# Residue replacements in a nanobody designed against a DNA binding HTH domain-containing protein

Target, a DNA binding HTH domain-containing protein: MIKVNELRGIIAKNGLTQSQVARKLDIVPQTFYEKMKKGIFGSDEISVMIKELHIENPMDIFFADDVT

Starting nanobody, numbered sequentially along the chain: DVQLVESGGGLVQPGGSLRLSCAASGFTLSSYTMGWFRQAPGKEREFIGAILVLVGLTYYAVSEKGRFTISRDNSKNTLYLQMNSLRPEDTAVYYCAALRPSGTRLSALEAYIYWGQGTLVTVSS

Predicted starting complex, target first:
Amino acid sequence: MIKVNELRGIIAKNGLTQSQVARKLDIVPQTFYEKMKKGIFGSDEISVMIKELHIENPMDIFFADDVT
Amino acid sequence: DVQLVESGGGLVQPGGSLRLSCAASGFTLSSYTMGWFRQAPGKEREFIGAILVLVGLTYYAVSEKGRFTISRDNSKNTLYLQMNSLRPEDTAVYYCAALRPSGTRLSALEAYIYWGQGTLVTVSS
């Protein structure tokens, strides 16, 4: 389960909008909004976000169900 | 034609080390999260760990912490499992597998869509 609220906070902390992050993923903003709403991203999209947003605790955000 | 082929298995003495390889063809590993699993005789298939191949980020099952290391070589489209301080209870068939792109549970067997045939590791004196 992806922690969407934490991801939203990280985006804002980086000084970015969700549409700017969508551009980094090479998808249109509407697709990004739908993925945020569903809490589902592909492995390649997760990897790009980890690098571009400098995410320090990616397992807690993207793979929370596997972290104890 | 998608294929995963594990290699490097064999007989090794307790305390020894072994490096397994998982060569991918028909797809690019760096687009996937990849997992390593094993299945000992008479037991269920067990999660060892996973790697987000593009960035090299690894996650390991608690039981395997410290002895096994997952790595990759993107230029060879190959995944590795380095196993150290091997024990007889590590005897199993070892599998690599590719996580479904939308998968969010690294340890869930049903979330993996491509599987290799496995390579046998026997730890015995």

All structures, and all effects on binding, are computed rather than measured.

## Round 1

The binder receives Thr33→Tyr/Thr104→Phe/Arg105→Asn. Thr33 in CDR1 hydrogen-bonds to target Ser43. In CDR3, Thr104 grazes target Met1, Phe62, Phe63 and Asp66, and Arg105 grazes target Asp65 and Asp66.

The variant is predicted to bind worse, so the starting sequence remains the working design. No reliable pose emerges, leaving the cause unresolved.

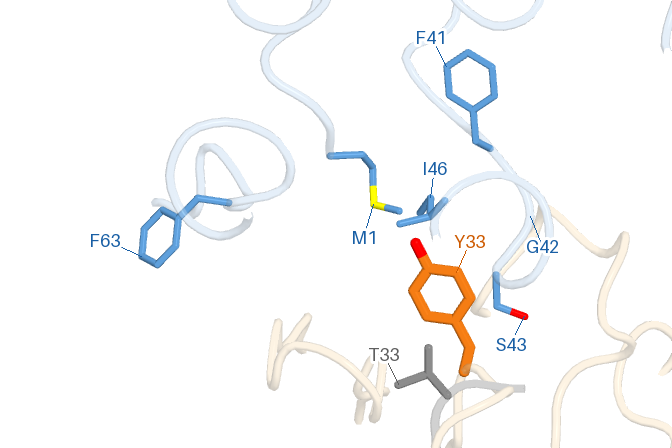
Thr33→Tyr, with the old side chain gray, the new one orange, and target residues including Ser43 and Phe63 blue. Throughout, dashed lines are the polar contacts of just the one model drawn; the text counts only contacts that most of the models share.

## Round 2

Thr33→Ile/Tyr59→Gly alters the binder threonine bonded to target Ser43, and a CDR2 tyrosine that lies against target Met59 and Asp66 and bonds to the latter's backbone.

With these replacements, modelled binding improves, and both are carried forward. In a shifted pose, Ile33 packs against target Ser43 and Phe63, Gly59 makes little contact, and binder Phe47 reaches target Asp66 and Val67. Isoleucine may suit the nonpolar Phe63 ring, although neither replacement is tested alone.

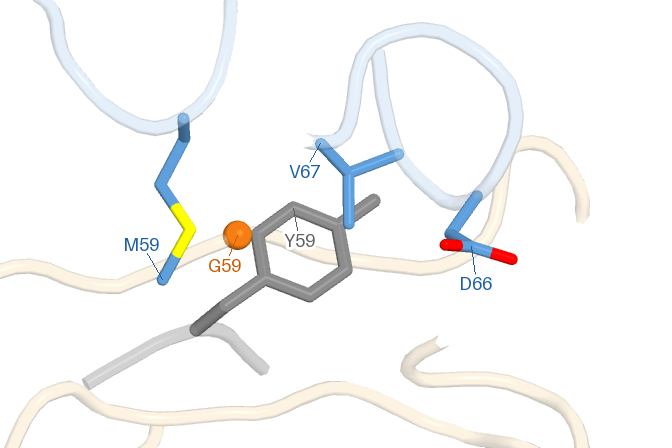
Tyr59→Gly, with target Met59, Asp66 and Val67.

## Round 3

Ser31→Asn/Leu54→Met/Ser102→Tyr changes one residue in each CDR. Ser31 and Leu54 have no steady contact, while Ser102 brushes target Gly42 and Ser43.

Predicted binding moves upward, and this variant becomes the working design. The pose shifts, with Asn31 skimming target Ser43 and Asp44, and Met54 meeting target Ser47 and Lys51. Tyr102 packs against target Ile2, Ile46 and Phe63, hydrogen-bonds to Asp66 and the Met1 backbone, and pairs backbones with Phe41. Its ring plausibly covers a hydrophobic patch while its hydroxyl finds polar partners.

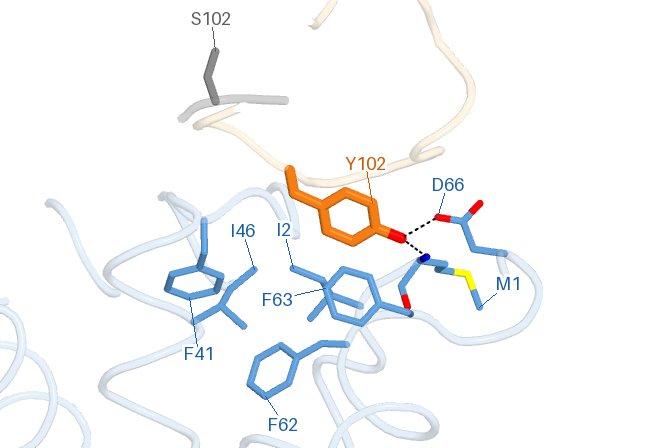
Ser102→Tyr, with the old binder laid onto the new pose, among target residues including Ile2, Ile46 and Phe63.

## Round 4

Tyr102→Ser alone removes the binder ring that rests on target Ile2, Ile46 and Phe63.

Binding is expected to deteriorate, so tyrosine stays. Serine only grazes target Gly42, Ser43 and Asp44, and the pose shifts, costing binder Ile33 and Leu52 their packing on Ser43. This reversion isolates a contribution from Tyr102.

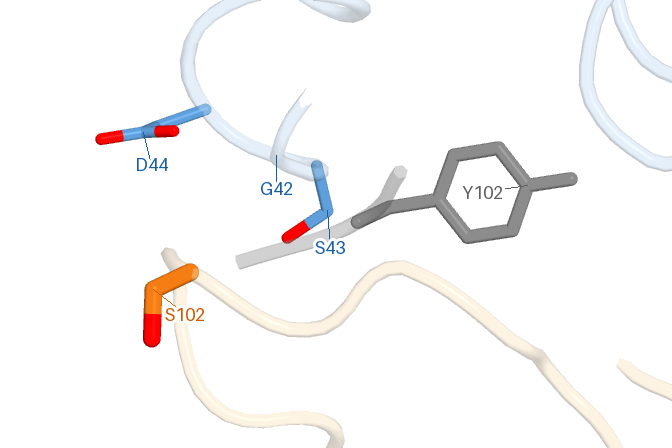
Tyr102→Ser, with the old binder laid onto the new pose, beside target Gly42, Ser43 and Asp44.

## Round 5

Tyr102→Leu/Arg105→Asn exchanges the binder tyrosine on the hydrophobic patch and the arginine skimming target Asp65 and Asp66.

The variant is predicted to bind far worse and is dropped. It has no dependable pose. Leucine is hydrophobic but lacks the ring and hydroxyl, which may matter, though Asn105 could also contribute.

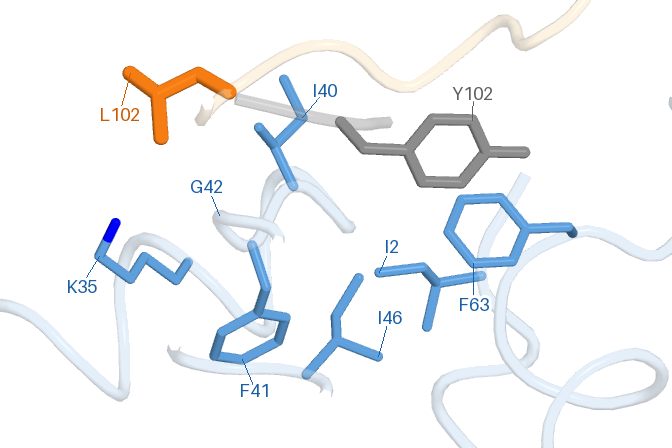
Tyr102→Leu, with target residues including Ile2, Phe41, Ile46 and Phe63.

## Round 6

The binder receives Ile33→Thr/Arg100→Ala/Tyr102→Asp. Ile33 contacts target Ser43 and Phe63, and Tyr102 covers the patch. Arg100 in CDR3 bonds through its backbone to target Ser43 and forms a salt bridge with target Asp44.

With these changes, computed binding is much weaker, and the working design stands. Thr33 hydrogen-bonds to Ser43, but Ala100 has no steady contact and Asp102 only brushes target Ile40. Losing both the salt bridge and the aromatic packing is a likely cause.

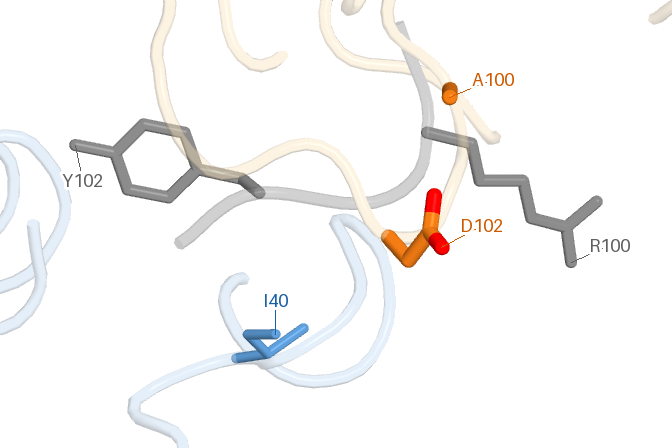
Tyr102→Asp/Arg100→Ala, with the old binder laid onto the new pose, beside target Ile40.

## Round 7

Asn31→Thr/Ile33→Thr/Gly59→Tyr alters CDR1 and CDR2. Asn31 lightly touches target Ser43 and Asp44, Ile33 rests on target Ser43 and Phe63, and Gly59 grazes target Met59, Val67 and Thr68.

Modelled binding moves downward, and nothing is kept. Thr31 remains peripheral, while Thr33 and Tyr59 recover their starting contacts. The pose shifts, and binder Phe47 loses target Val67. The restored hydrogen bonds apparently do not repay the lost packing, consistent with round 2.

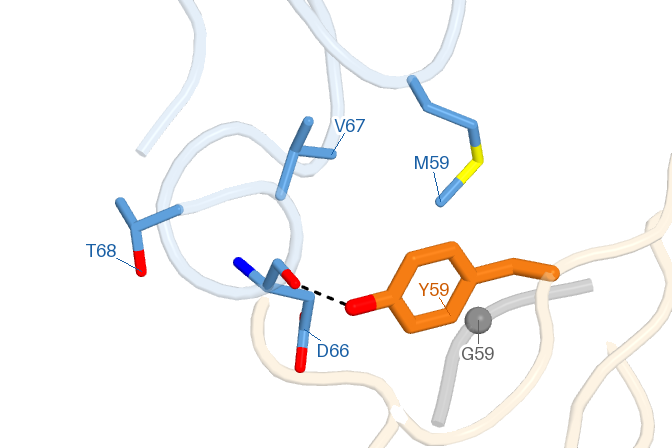
Gly59→Tyr, with target Met59, Asp66, Val67 and Thr68.

## Round 8

Thr104→Tyr/Arg105→Lys/Leu106→His changes consecutive CDR3 residues. Thr104 pairs backbones with target Met1, and Arg105 skims target Asp65 and Asp66. Leu106 lies against target Phe63, Asp66 and Val67, with its backbone bonded to Asp66.

Binding is predicted to deteriorate sharply, and the variant is discarded. No pose is trustworthy. Polar histidine may fit leucine's largely nonpolar site poorly, but the three effects cannot be separated.

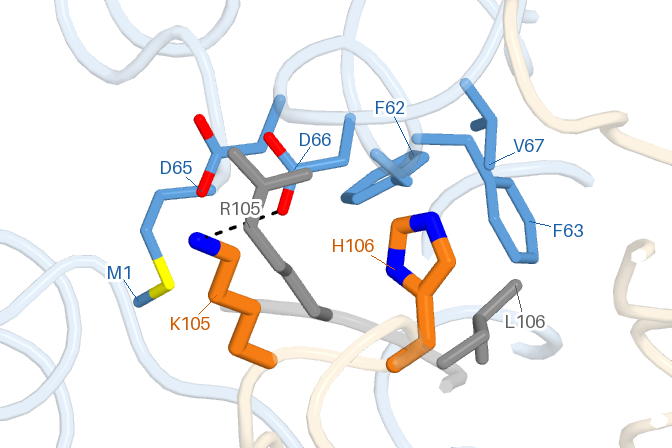
Leu106→His/Arg105→Lys, with target residues including Phe63, Asp65, Asp66 and Val67.

## Round 9

Asn31→Ser/Ile33→Thr/Tyr102→Ser restores three starting binder residues. Asn31 borders target Ser43 and Asp44, while Ile33 and Tyr102 share target Phe63.

The variant is expected to bind far worse and is not kept. Ser31 has no steady contact, and Thr33 and Ser102 touch the target only lightly. The loss exceeds that from Tyr102→Ser alone, suggesting that Ile33, Asn31 or both also contribute.

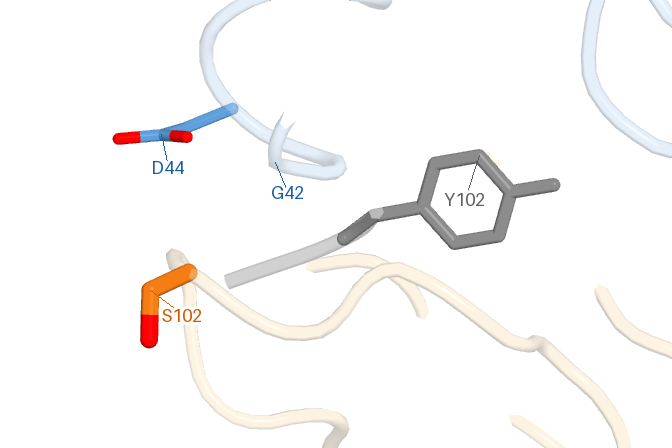
Tyr102→Ser, with the old binder laid onto the new pose, beside target Gly42 and Asp44.

## Round 10

Gly59→Lys/Tyr102→His replaces the binder glycine near target Met59, Val67 and Thr68, and the tyrosine on the hydrophobic patch.

With this pair, predicted binding is much poorer, and the working design is unchanged. Lys59 gains packing on target Met59 and Val67, but His102 merely grazes target Ile40 and Phe41. The lost tyrosine contacts probably outweigh anything lysine adds.

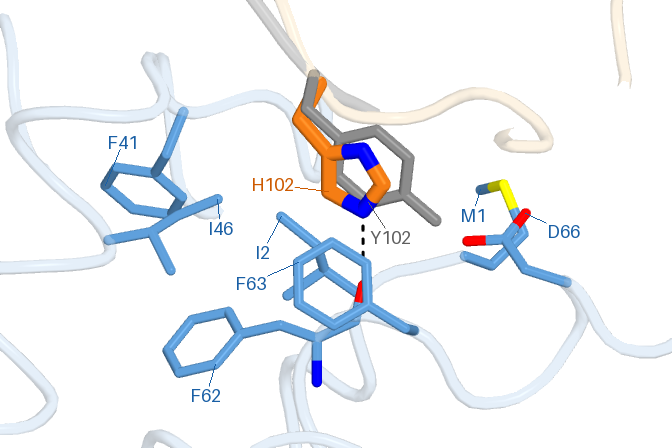
Tyr102→His, with target residues including Ile2, Phe41, Ile46 and Phe63.

## Round 11

The binder receives Asn31→Ser/Tyr102→Asp/Gly103→Ser. Asn31 borders target Ser43 and Asp44, Tyr102 occupies the patch, and Gly103 brushes target Met1, Ile2, Gly39 and Ile40.

Computed binding falls, and the variant is set aside. Ser31 gains a backbone bond to target Ser43, but Asp102 only skims target Ile40 through Gly42, and Ser103 lacks steady contact. A short, charged side chain seems ill suited to the patch. The contacts do not establish why the loss is milder than in round 6.

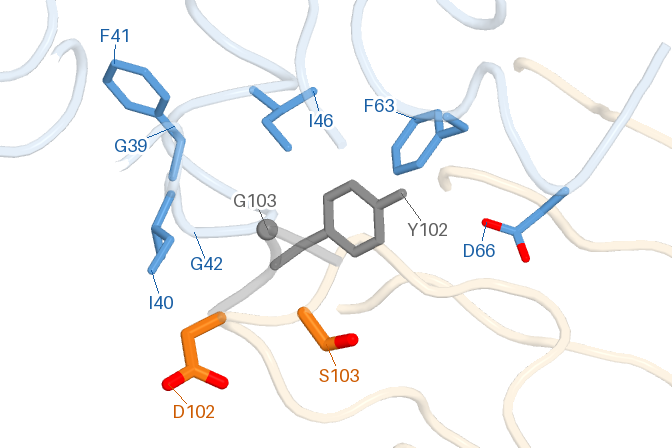
Tyr102→Asp/Gly103→Ser, with target residues including Ile40, Phe41 and Gly42.

## Round 12

Ile33→Asn/Leu52→Ser/Arg100→Gln alters a residue touching target Ser43 in each CDR. Ile33 also meets target Phe63, and Arg100 pairs with target Asp44.

Modelled binding deteriorates greatly, and none is retained. Without a reliable pose the reason is tentative, but two hydrophobic side chains turn polar and the salt-bridging charge disappears.

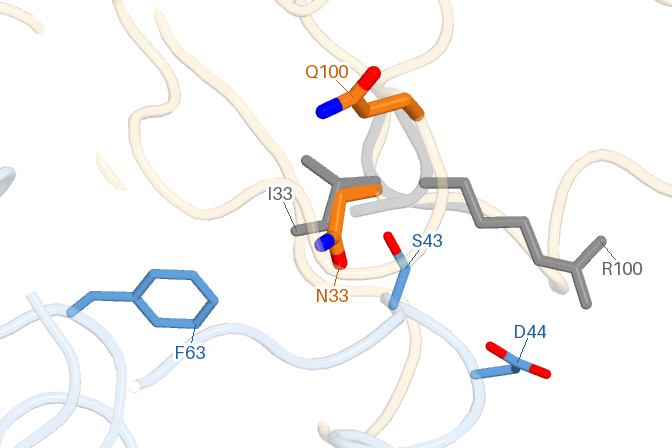
Arg100→Gln/Ile33→Asn, with the variant laid onto the earlier pose, beside target Ser43, Asp44 and Phe63.

## Round 13

Tyr102→His alone replaces the binder side chain that covers target Ile2, Ile46 and Phe63 and bonds to target Met1 and Asp66.

The variant is predicted to bind far worse, so tyrosine remains. In a shifted pose, histidine only brushes target Phe41 through Asp44. Aromaticity alone appears insufficient, perhaps because this smaller, more polar ring cannot reproduce tyrosine's packing and reach. This replacement could account for round 10 by itself.

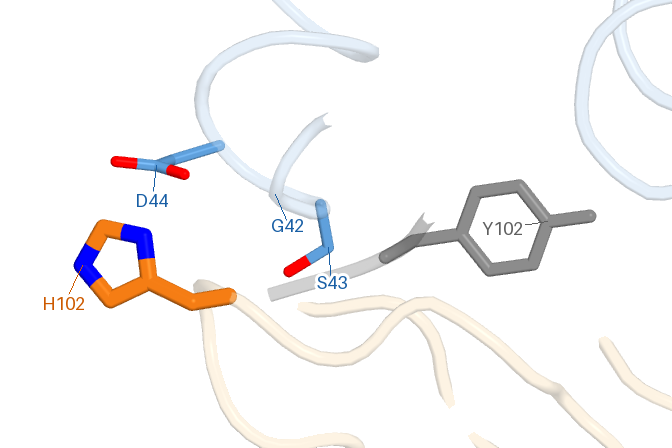
Tyr102→His, with the old binder laid onto the new pose, beside target Gly42, Ser43 and Asp44.

## Round 14

Leu109→Gly removes a CDR3 side chain that has no steady target contact.

With glycine in place, the binder is expected to bind better, and this becomes the working design. Gly109 also lacks steady contact, but binder Tyr102 gains packing on target Phe62, and binder Arg105 takes over from Leu106 in packing on target Asp66. The effect is presumably indirect, with glycine letting the loop settle differently.

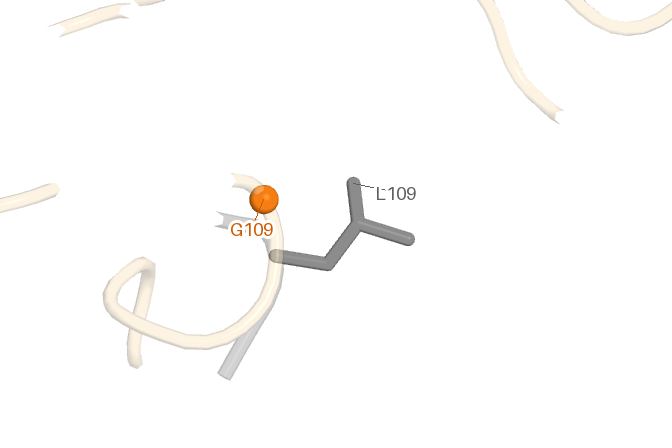
Leu109→Gly, with no target residue close enough to be drawn.

## Round 15

The binder receives Ile33→Asn/Leu52→Ser/Ser107→Lys. Ile33 and Leu52 rest on target Ser43 and Phe63, and Leu52 also on target Ser47. Ser107 in CDR3 bonds to target Asp66 through both backbone and side chain.

Predicted binding drops steeply, and the variant is discarded. No dependable pose is found. Round 12 shares the first two replacements, which casts suspicion on lost hydrophobic packing, although losing the serine hydroxyl may add to it.

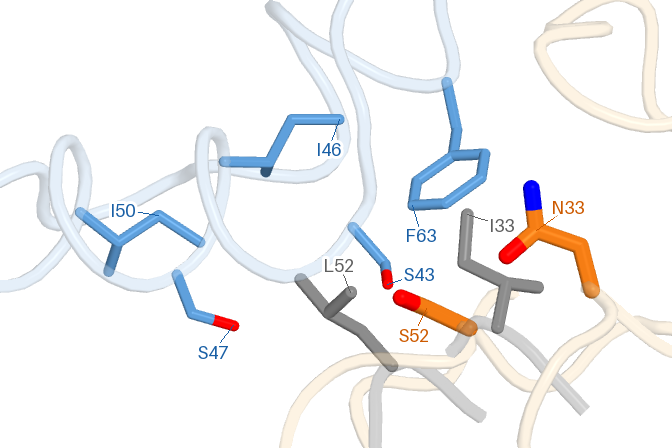
Leu52→Ser/Ile33→Asn, with target residues including Ser43, Ser47 and Phe63.

## Round 16

The binder receives Asn31→Asp/Gly59→Ile/Arg100→Lys. Asn31 skims target Ser43 and Asp44, Arg100 bonds to both, and Gly59 grazes target Met59, Val67 and Thr68.

Computed binding persists about unchanged, and the working design stands. Lys100 preserves arginine's bonds, suggesting that either positive residue can serve. Asp31 pairs backbones with target Asp44, and Ile59 meets target Met59 and Phe63. These gains may be offset as binder Phe47 and Tyr60 lose contacts with target Val67 and Thr68.

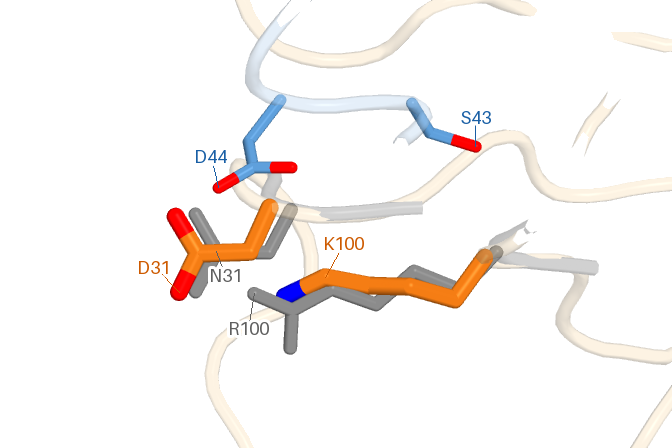
Arg100→Lys/Asn31→Asp, with target Ser43 and Asp44.

## Round 17

Val53→Ala shortens a CDR2 side chain with no steady target contact.

The variant is predicted to bind about equally, and valine is kept. Alanine likewise makes no steady contact, which probably explains the tolerance.

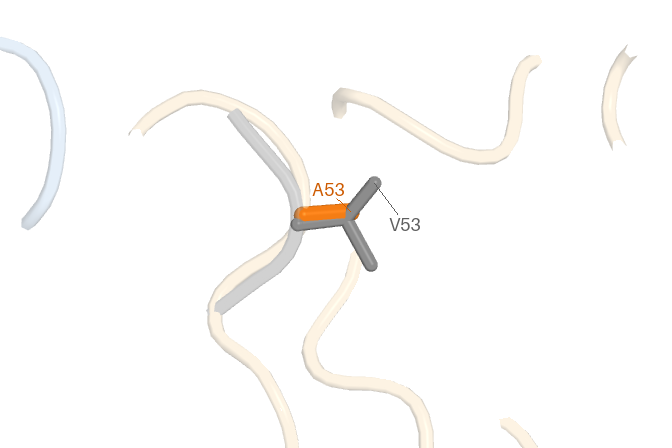
Val53→Ala, with no target residue close enough to be drawn.

## The resulting design and what the predictions favor

The best design comes from round 14 and carries Ser31→Asn/Thr33→Ile/Leu54→Met/Tyr59→Gly/Ser102→Tyr/Leu109→Gly. It is predicted to bind far better than the start, with a confidently modelled interface.

Final sequence: DVQLVESGGGLVQPGGSLRLSCAASGFTLSNYIMGWFRQAPGKEREFIGAILVMVGLTGYAVSEKGRFTISRDNSKNTLYLQMNSLRPEDTAVYYCAALRPYGTRLSAGEAYIYWGQGTLVTVSS

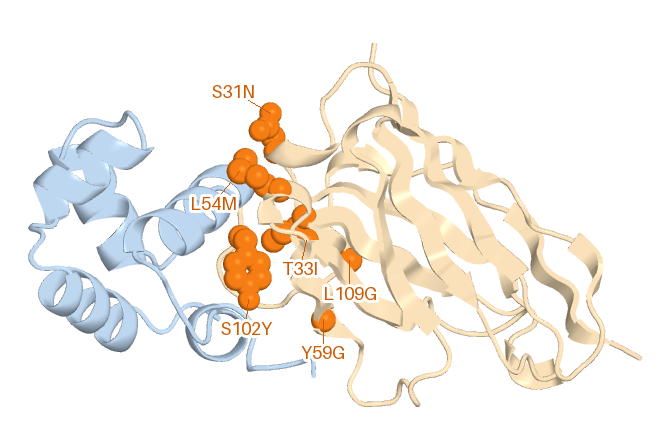
The final complex, with the target pale blue, the binder pale orange, and side chains that differ from the start as orange spheres.

The predictions favor hydrophobic coverage around target Phe63, bordered by polar bonds. The clearest preference is for tyrosine at binder position 102, which packs against target Ile2, Ile46, Phe62 and Phe63 while hydrogen-bonding to the target backbone. Binder Ile33, Leu52, Leu57 and Leu106 also meet Phe63, and binder Met54 and Val55 extend the packing along the helix bearing target Ser47.

At the polar border, the favored designs keep a positive residue at binder position 100 opposite target Asp44, backbone bonds to target Ser43, and binder Ser107 bonded to target Asp66. In the binder, glycine is favored over leucine at 109, position 59 accommodates glycine or isoleucine in the combinations tried, and position 53 tolerates alanine.

The predictions argue against serine or histidine at binder position 102. From combined replacements only, they also disfavor leucine or aspartate there, polar residues at 33, 52 and 106, and loss of the charge at 100.